The binder covered a mixed surface on its target, a UBP-type domain-containing protein: aromatic and aliphatic side chains on strands, one side of a helix, and loops bearing acidic and polar groups. The binder was an antibody Fv with a heavy chain (HC) and a light chain (LC), and numbering runs sequentially along each chain. All structures were predicted, and every outcome was inferred from them without measurement.

Target sequence: MRECPHAAELPRPEPTPLSETCPECAADGTHPVQLRLCLLCGHVGCCDSSAGQHATKHFKDTGHPVMRTFEPGEKWRWCFVDGSIV

Starting design and initial running best: VH: EVQLVESGAEVKKPGSSVKVSCKASGDNFNILIISWVRQAPGQGLEWMGGIAPTFDKTNYAQKFQGRVTITADESTSTAYMELSSLRSEDTAVYYCARIEYYDTGSSPPSFGMDVWGQGTTVTVSS VL: QSALTQPASVSGSLGQSVTISCTGSSSDIGDYNSVSWYQQHPGKAPNLMIYDSNRASGVSNRFSGSKSGNTASLTISGLQAEDEADYYCSSSGSALGWVFGGGTKLTVL

Structure prediction before any mutation:
Amino acid sequence: MRECPHAAELPRPEPTPLSETCPECAADGTHPVQLRLCLLCGHVGCCDSSAGQHATKHFKDTGHPVMRTFEPGEKWRWCFVDGSIV
Amino acid sequence: EVQLVESGAEVKKPGSSVKVSCKASGDNFNILIISWVRQAPGQGLEWMGGIAPTFDKTNYAQKFQGRVTITADESTSTAYMELSSLRSEDTAVYYCARIEYYDTGSSPPSFGMDVWGQGTTVTVSS
Amino acid sequence: QSALTQPASVSGSLGQSVTISCTGSSSDIGDYNSVSWYQQHPGKAPNLMIYDSNRASGVSNRFSGSKSGNTASLTISGLQAEDEADYYCSSSGSALGWVFGGGTKLTVL
Repeated sequence: MRECPHAAELPRPEPTPLSETCPECAADGTHPVQLRLCLLCGHVGCCDSSAGQHATKHFKDTGHPVMRTFEPGEKWRWCFVDGSIV
Repeated sequence: EVQLVESGAEVKKPGSSVKVSCKASGDNFNILIISWVRQAPGQGLEWMGGIAPTFDKTNYAQKFQGRVTITADESTSTAYMELSSLRSEDTAVYYCARIEYYDTGSSPPSFGMDVWGQGTTVTVSS
Repeated sequence: QSALTQPASVSGSLGQSVTISCTGSSSDIGDYNSVSWYQQHPGKAPNLMIYDSNRASGVSNRFSGSKSGNTASLTISGLQAEDEADYYCSSSGSALGWVFGGGTKLTVL
């Protein structure tokens, strides 16, 4: 199986997170259930169990293809374009 | 809300081709991912392939590789599935379905075919 | 060849519970594949019921999904007449790579 080209082209080192939590949730007055880090730009968004679904919205708004979990003890990266763990 | 409307029923002769359309409304088609699934009479669901137009990515089930071509026209929000070299066993209902992502937080994201077209009956007979 | 095995049929009485199994290889059901469940009534398109352990929008809490090892399960509690349908599991390791089980006909007695 070919490696995801979107993961192969990510910045190294990974971007510094732009915030400690989801800024859109703070602006909306909603609670992030879990956090995600955009590996292209460092945006911190919330997962889809959150009211705002801001990590997925960030993908839809920007096309930035890869995020990772931003939760302690979890280790996975996700490519929206391939729809897979990368 | 996204709705998927497929083209009308087709009757085809063996050896010919069919092209089924699937028009999406309600979402930005640029990020819409469309899958094609068929169902022969009295049989189960069979994934044929799919397309993510914004990312210029298409994939096909191995069984249909070489006979199926899936394309999209972003200007009309329409996906197409063309199946060539038709045989009688290709008689089926052909569905398009939207793929959506669900990042629920308990694991890596899930997927689902959350919106389906009404189905297009293709009959292949001599 | 189907990579996912479902029983051909299951039955249950009104008000009871049934469980439909979906078994595959570790590469089909394993740690990172998403499993979803679809209900299909005769003459209708399939309808998404479950993605992994979550219900699709509008789906009754009588439906639940789980996964253990290489087996995913759909459980329907409080069976009602309208639950009589065909049920399909599907697994995917990517948005453009899907496989379906053979389907299970549920009969409500």

The first candidate combined LC Y32W and LC A95S. Tyr32 had packed against target Ile85, and Ala95 had shared a backbone hydrogen bond with target Asp82. The pair ranked worse than the start. The complex could not be modelled reliably, and neither swap could be blamed individually.

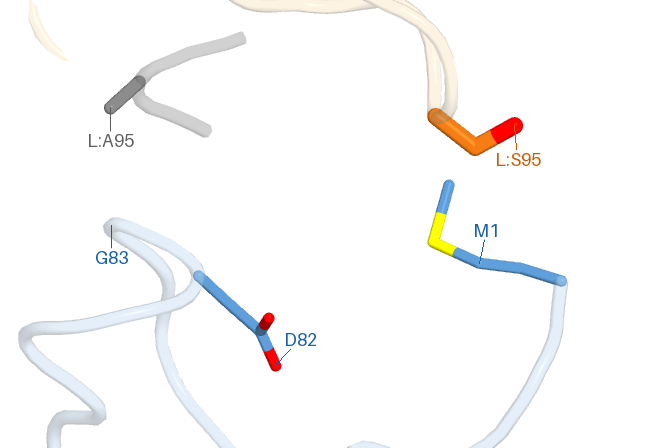
LC A95S is overlaid on the earlier pose near target Asp82 and Gly83, with the old side chain gray, the new one orange and target residues blue. Here and below, any dashes link polar atoms that lie close in one sampled model; the text goes by what most predictions agree on, which may be fewer bonds.

HC D103V came with LC S94L. Asp103 had formed a salt bridge with target Arg36, lain against Cys47 and Asp48, and hydrogen-bonded to Asp48 through its backbone. Ser94 had only grazed target Asp82, Gly83 and Ser84. This candidate scored far below the start and had no dependable pose. Loss of the salt bridge was a plausible cause, though the swaps were not separated.

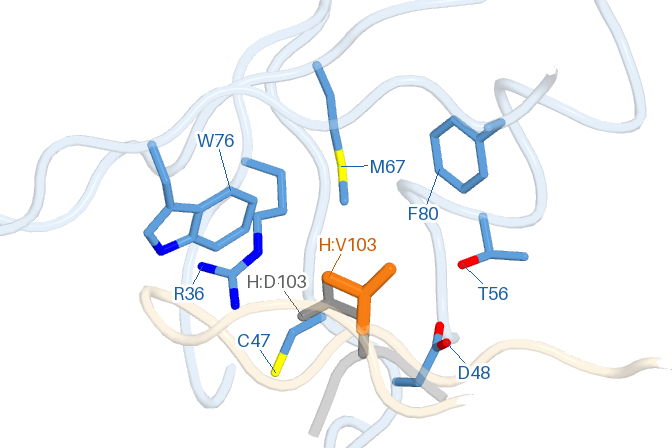
HC D103V is overlaid on the earlier pose beside target Arg36, Cys47 and Asp48.

HC Y101M was paired with HC S107I. Tyr101 had rested on target Trp78, Phe80 and Gly83 and hydrogen-bonded to the Phe80 backbone, while Ser107 had brushed Trp76. The swaps were predicted to destabilize the complex greatly. No clear pose emerged, perhaps because methionine lacks tyrosine's ring and hydroxyl, although the isoleucine may have contributed.

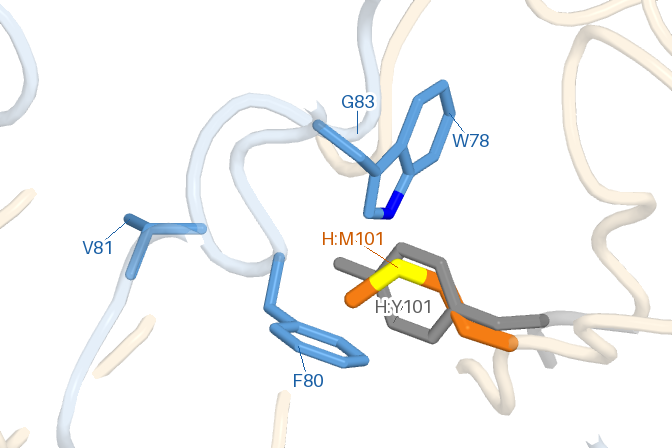
HC Y101M is shown with target Trp78, Phe80 and Gly83.

HC D103Q alone replaced the partner of target Arg36 with a longer, neutral amide. It ranked far worse than the start, and its placement was uncertain. Glutamine can still form hydrogen bonds, so polarity alone seemed insufficient here.

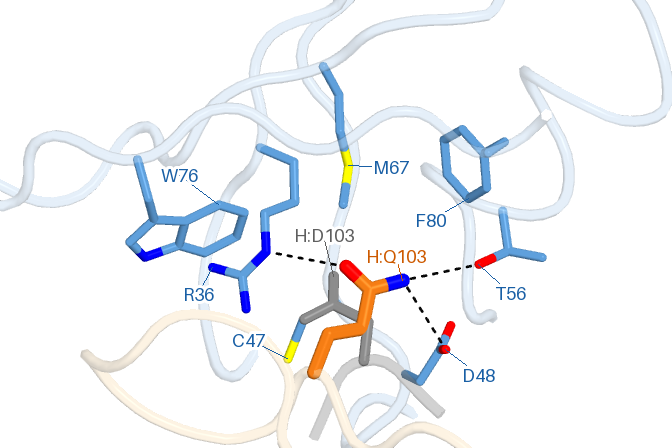
HC D103Q appears beside target Arg36, Cys47 and Asp48.

HC Y101L exchanged the ring lying on target Trp78 and Phe80 for a branched aliphatic group. The candidate scored below the start. Its contacts could not be assigned, but leucine probably replaced neither the flat packing surface nor the hydrogen bond of tyrosine.

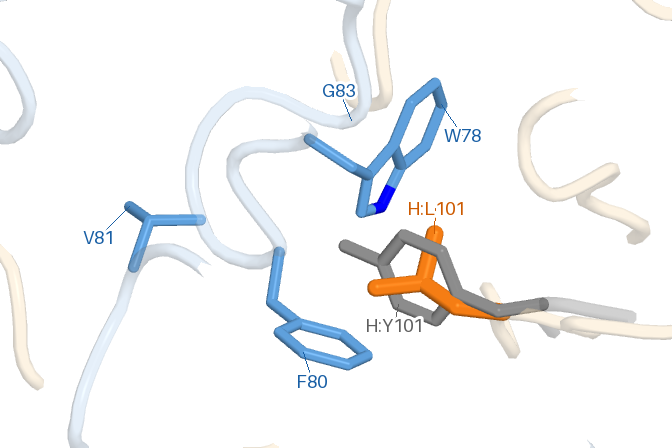
HC Y101L is drawn with target Trp78, Phe80 and Val81.

HC D103Y put an aromatic ring where aspartate had paired with target Arg36. A large destabilization was predicted, with no reliable pose. Lost charge and added bulk were both possible causes.

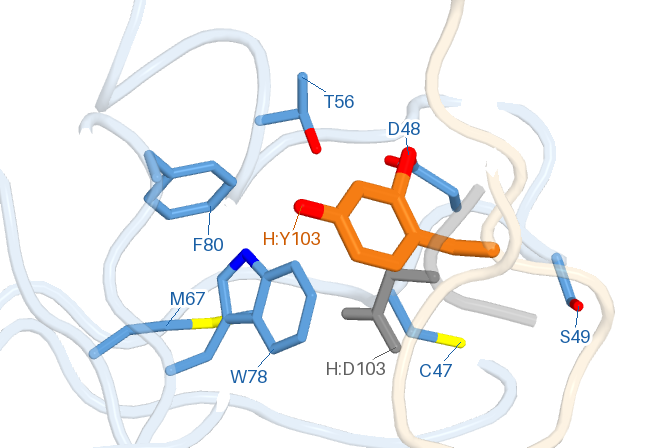
HC D103Y is shown among target Cys47, Asp48 and Met67.

With HC D103H, the same salt-bridging aspartate became histidine. This ranked far worse than the start and left the binding geometry unresolved. Being neutral or positive, histidine presumably could not complement the target's arginine.

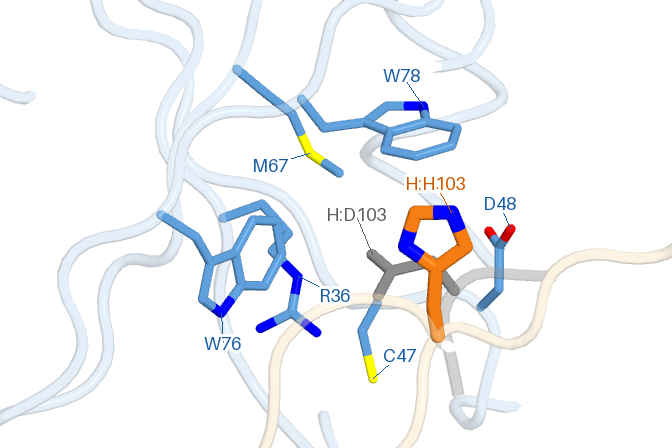
HC D103H appears with target Arg36, Asp48 and Met67.

LC S94T added a methyl group to the serine that skimmed target Asp82, Gly83 and Ser84. It scored about level with the start and was not kept. Threonine lightly touched Gly83 and Ser84, and the backbones of HC Gly105 and Ser106 gained hydrogen bonds to target Arg36 and Trp76, respectively, without evident benefit. This peripheral position seemed to tolerate a small change.

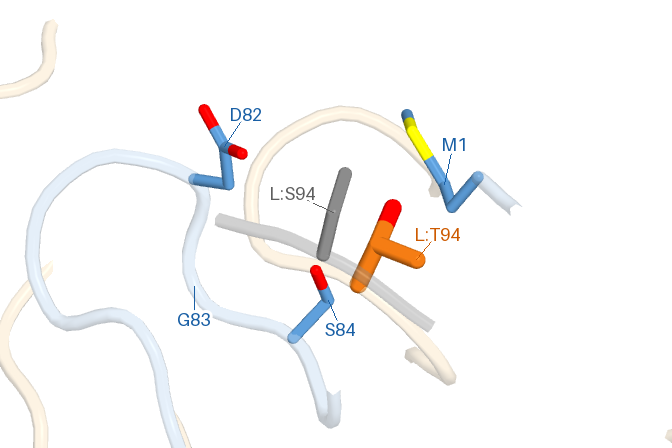
LC S94T is drawn near target Asp82, Gly83 and Ser84.

HC K57Q, Y101K and D103N were made together. Lys57 and Asp103 had formed salt bridges with target Asp82 and Arg36, and Tyr101 had covered Trp78 and Phe80. The candidate scored far below the start and could not be placed with confidence. Removing both charge pairs and aromatic packing probably cost too much, but each swap's share was unknown.

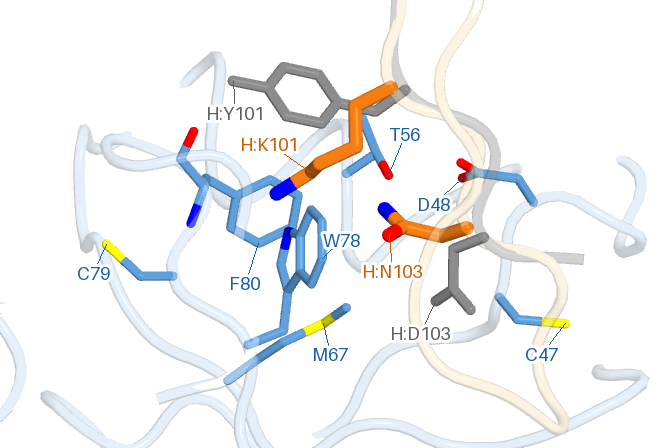
HC D103N and Y101K are overlaid on the earlier pose near target Asp48, Trp78 and Phe80.

Another candidate joined HC F55W, E100H and D103Y. Phe55 had contacted target Phe59 and Val81, while Glu100 and Asp103 had paired with target Lys60 and Arg36. It ranked far worse than the start, without a trustworthy pose. D103Y alone had done similar damage, so little could be inferred about its companions.

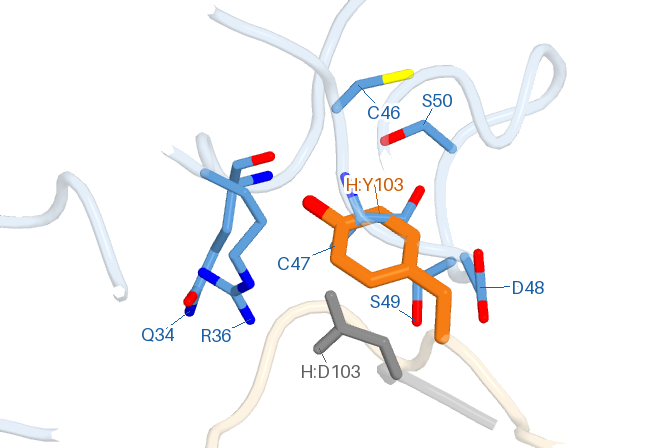
HC D103Y is overlaid on the earlier pose beside target Gln34, Arg36 and Asp48.

HC I31N and F111I were combined with LC S94N. Ile31 had leaned on target Lys60, Phe111 had packed against Trp78 and Gly83, and Ser94 had grazed Asp82 through Ser84. This candidate ranked better and became the running best. Asn31 and Asn94 kept their predecessors' contacts, while Ile111 retained only Trp78. A polar amide may have suited the target's lysine, but the contacts did not explain the gain or single out a swap.

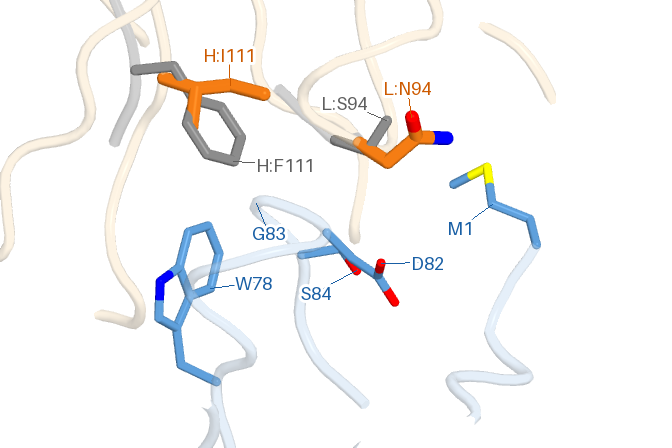
HC F111I and LC S94N are shown with target Trp78, Asp82, Gly83 and Ser84.

On that background came HC P109I and I111Q. Pro109 had lain against target Trp76 and Trp78, and Ile111 against Trp78. The pair was predicted to destabilize the complex severely, and its contacts remained uncertain. Losing proline's rigidity, placing an amide against tryptophan, or both may have been responsible.

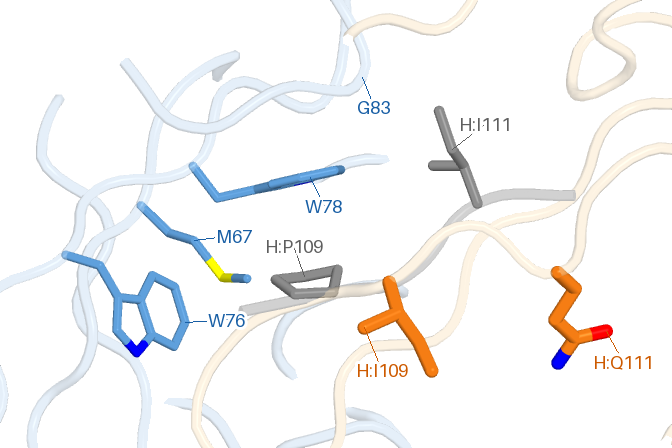
HC P109I and I111Q appear beside target Trp76 and Trp78.

HC N28S accompanied LC A95H. Asn28 had made no consistent target contact, whereas Ala95 had bonded backbone to backbone with target Asp82. The candidate scored above the running best and replaced it. In a shifted pose, Ser28 still lacked a steady contact, but His95 packed against target Arg2 and Glu3 and hydrogen-bonded to the Arg2 backbone. HC Lys57 gained packing with target His6 and Val81, and HC Tyr101 with Thr56. The broader contact may have helped, though neither swap was tested alone.

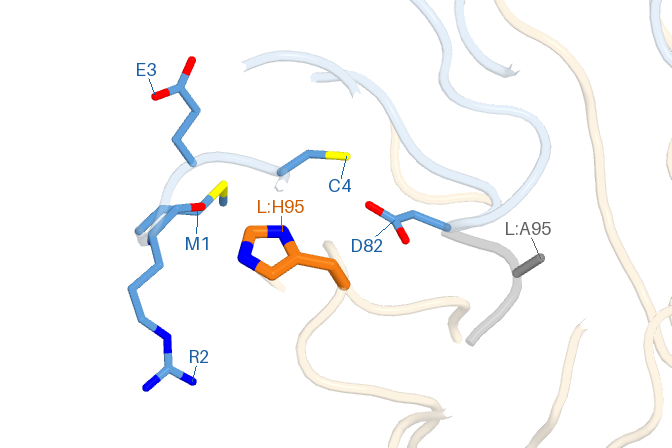
LC A95H is shown near target Arg2, Glu3 and Asp82, with the old binder overlaid on the new pose.

HC A52Y enlarged a residue that had scarcely reached target Val81. It was predicted to stabilize the complex and was carried forward. Tyrosine packed against Val81, probably filling space that alanine had left open. The pose moved again: LC His95 gained a backbone hydrogen bond with target Asp82, while HC Lys57 left target His6 and LC Ser92 lost a hydrogen bond to the target's Gly83 backbone.

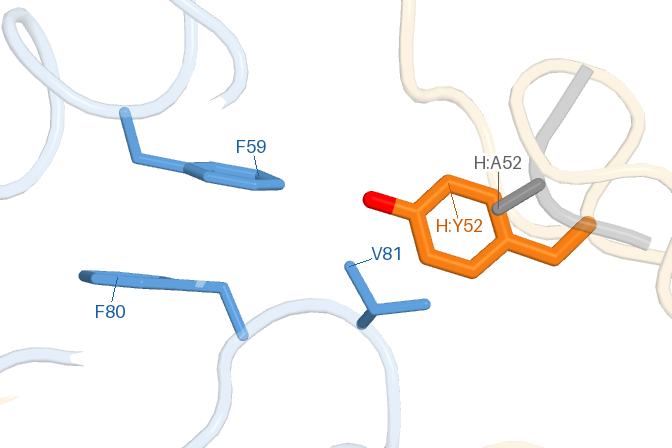
HC A52Y is drawn with target Phe59, Phe80 and Val81.

HC G105L added a side chain where glycine had lightly touched target Gln34, Arg36, Cys47, Ser49 and Glu74. It scored far below the running best, with no convincing pose. The loop probably needed glycine's small size or unusual backbone freedom.

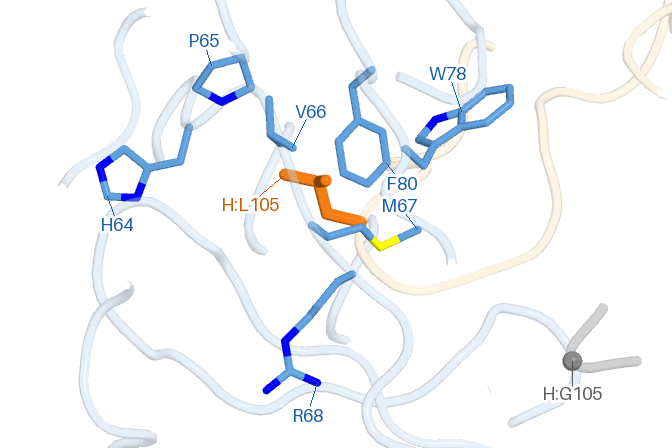
HC G105L is overlaid on the earlier pose near target Met67, Trp78 and Phe80.

HC D103W replaced the aspartate that still paired with target Arg36 and shared backbone hydrogen bonds with Asp48 and Ser49. The candidate ranked far worse than the running best. Its geometry was unresolved, but the result again suggested a need for a compact, negative side chain.

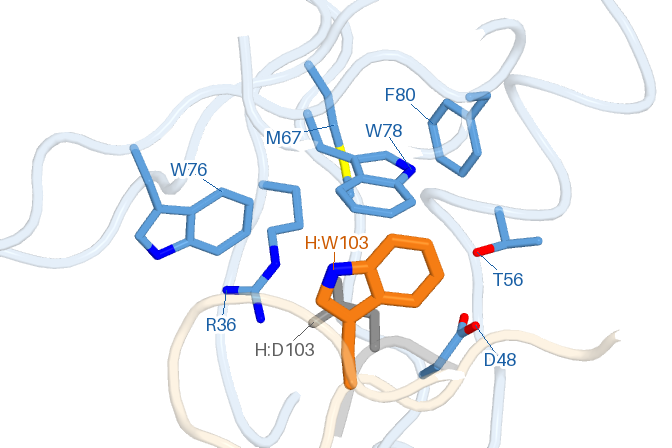
HC D103W appears among target Arg36, Asp48, Met67 and Trp76.

HC P109M substituted a flexible side chain for the proline on target Trp76 and Trp78. It ranked better than the running best and was kept. Methionine itself only grazed Trp78. Elsewhere, HC Pro108 moved from target Ile85 onto Trp78, HC Asp103 gained packing with Met67, and LC His95 hydrogen-bonded to the Gly83 backbone. HC Thr104 lost its backbone bond to target Ser49, and HC Ile111 its packing on Trp78. The benefit therefore seemed indirect, arising as the loop resettled.

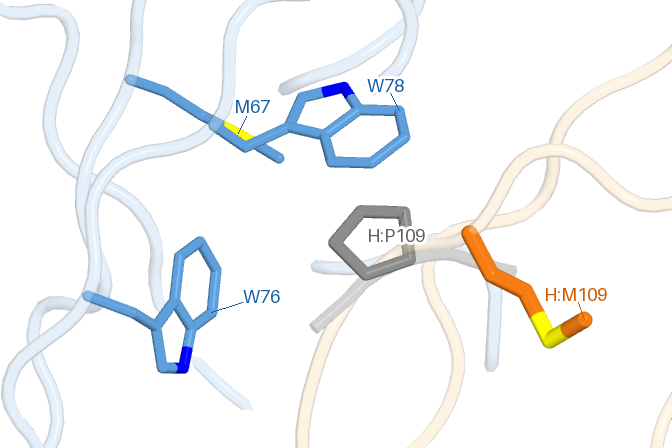
HC P109M is shown beside target Met67, Trp76 and Trp78.

That candidate was the best overall, ranking far better than the start with a confidently predicted interface. It carried HC N28S, I31N, A52Y, P109M and F111I, together with LC S94N and A95H.

Final design: VH: EVQLVESGAEVKKPGSSVKVSCKASGDSFNNLIISWVRQAPGQGLEWMGGIYPTFDKTNYAQKFQGRVTITADESTSTAYMELSSLRSEDTAVYYCARIEYYDTGSSPMSIGMDVWGQGTTVTVSS VL: QSALTQPASVSGSLGQSVTISCTGSSSDIGDYNSVSWYQQHPGKAPNLMIYDSNRASGVSNRFSGSKSGNTASLTISGLQAEDEADYYCSSSGNHLGWVFGGGTKLTVL

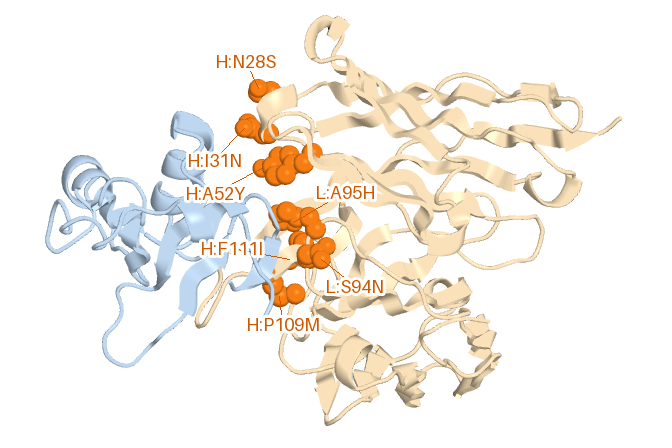
The whole final complex is shown with the target pale blue, the binder pale orange and side chains that differ from the start as orange spheres.

Against this target, the predictions favored an interface centered on the third HC hypervariable loop. They called for aspartate at HC 103 opposite target Arg36, tyrosine at HC 101 against Phe80, and glycine at HC 105, whose backbone bonded to Gln34 and Arg36. HC Pro108 covered target Met67, Trp76 and Trp78, with methionine preferred to proline at HC 109. Around this core, the best model placed aromatic rings at HC 52 and 55 on target Val81, paired HC Lys57 with Asp82, and set LC His95 along the backbone of Phe80, Asp82 and Gly83. Of those surrounding residues, only HC Tyr52 was tested alone. The predictions argued against neutral or bulky replacements at HC 103, removal of the tyrosine ring at HC 101, and a large side chain at HC 105.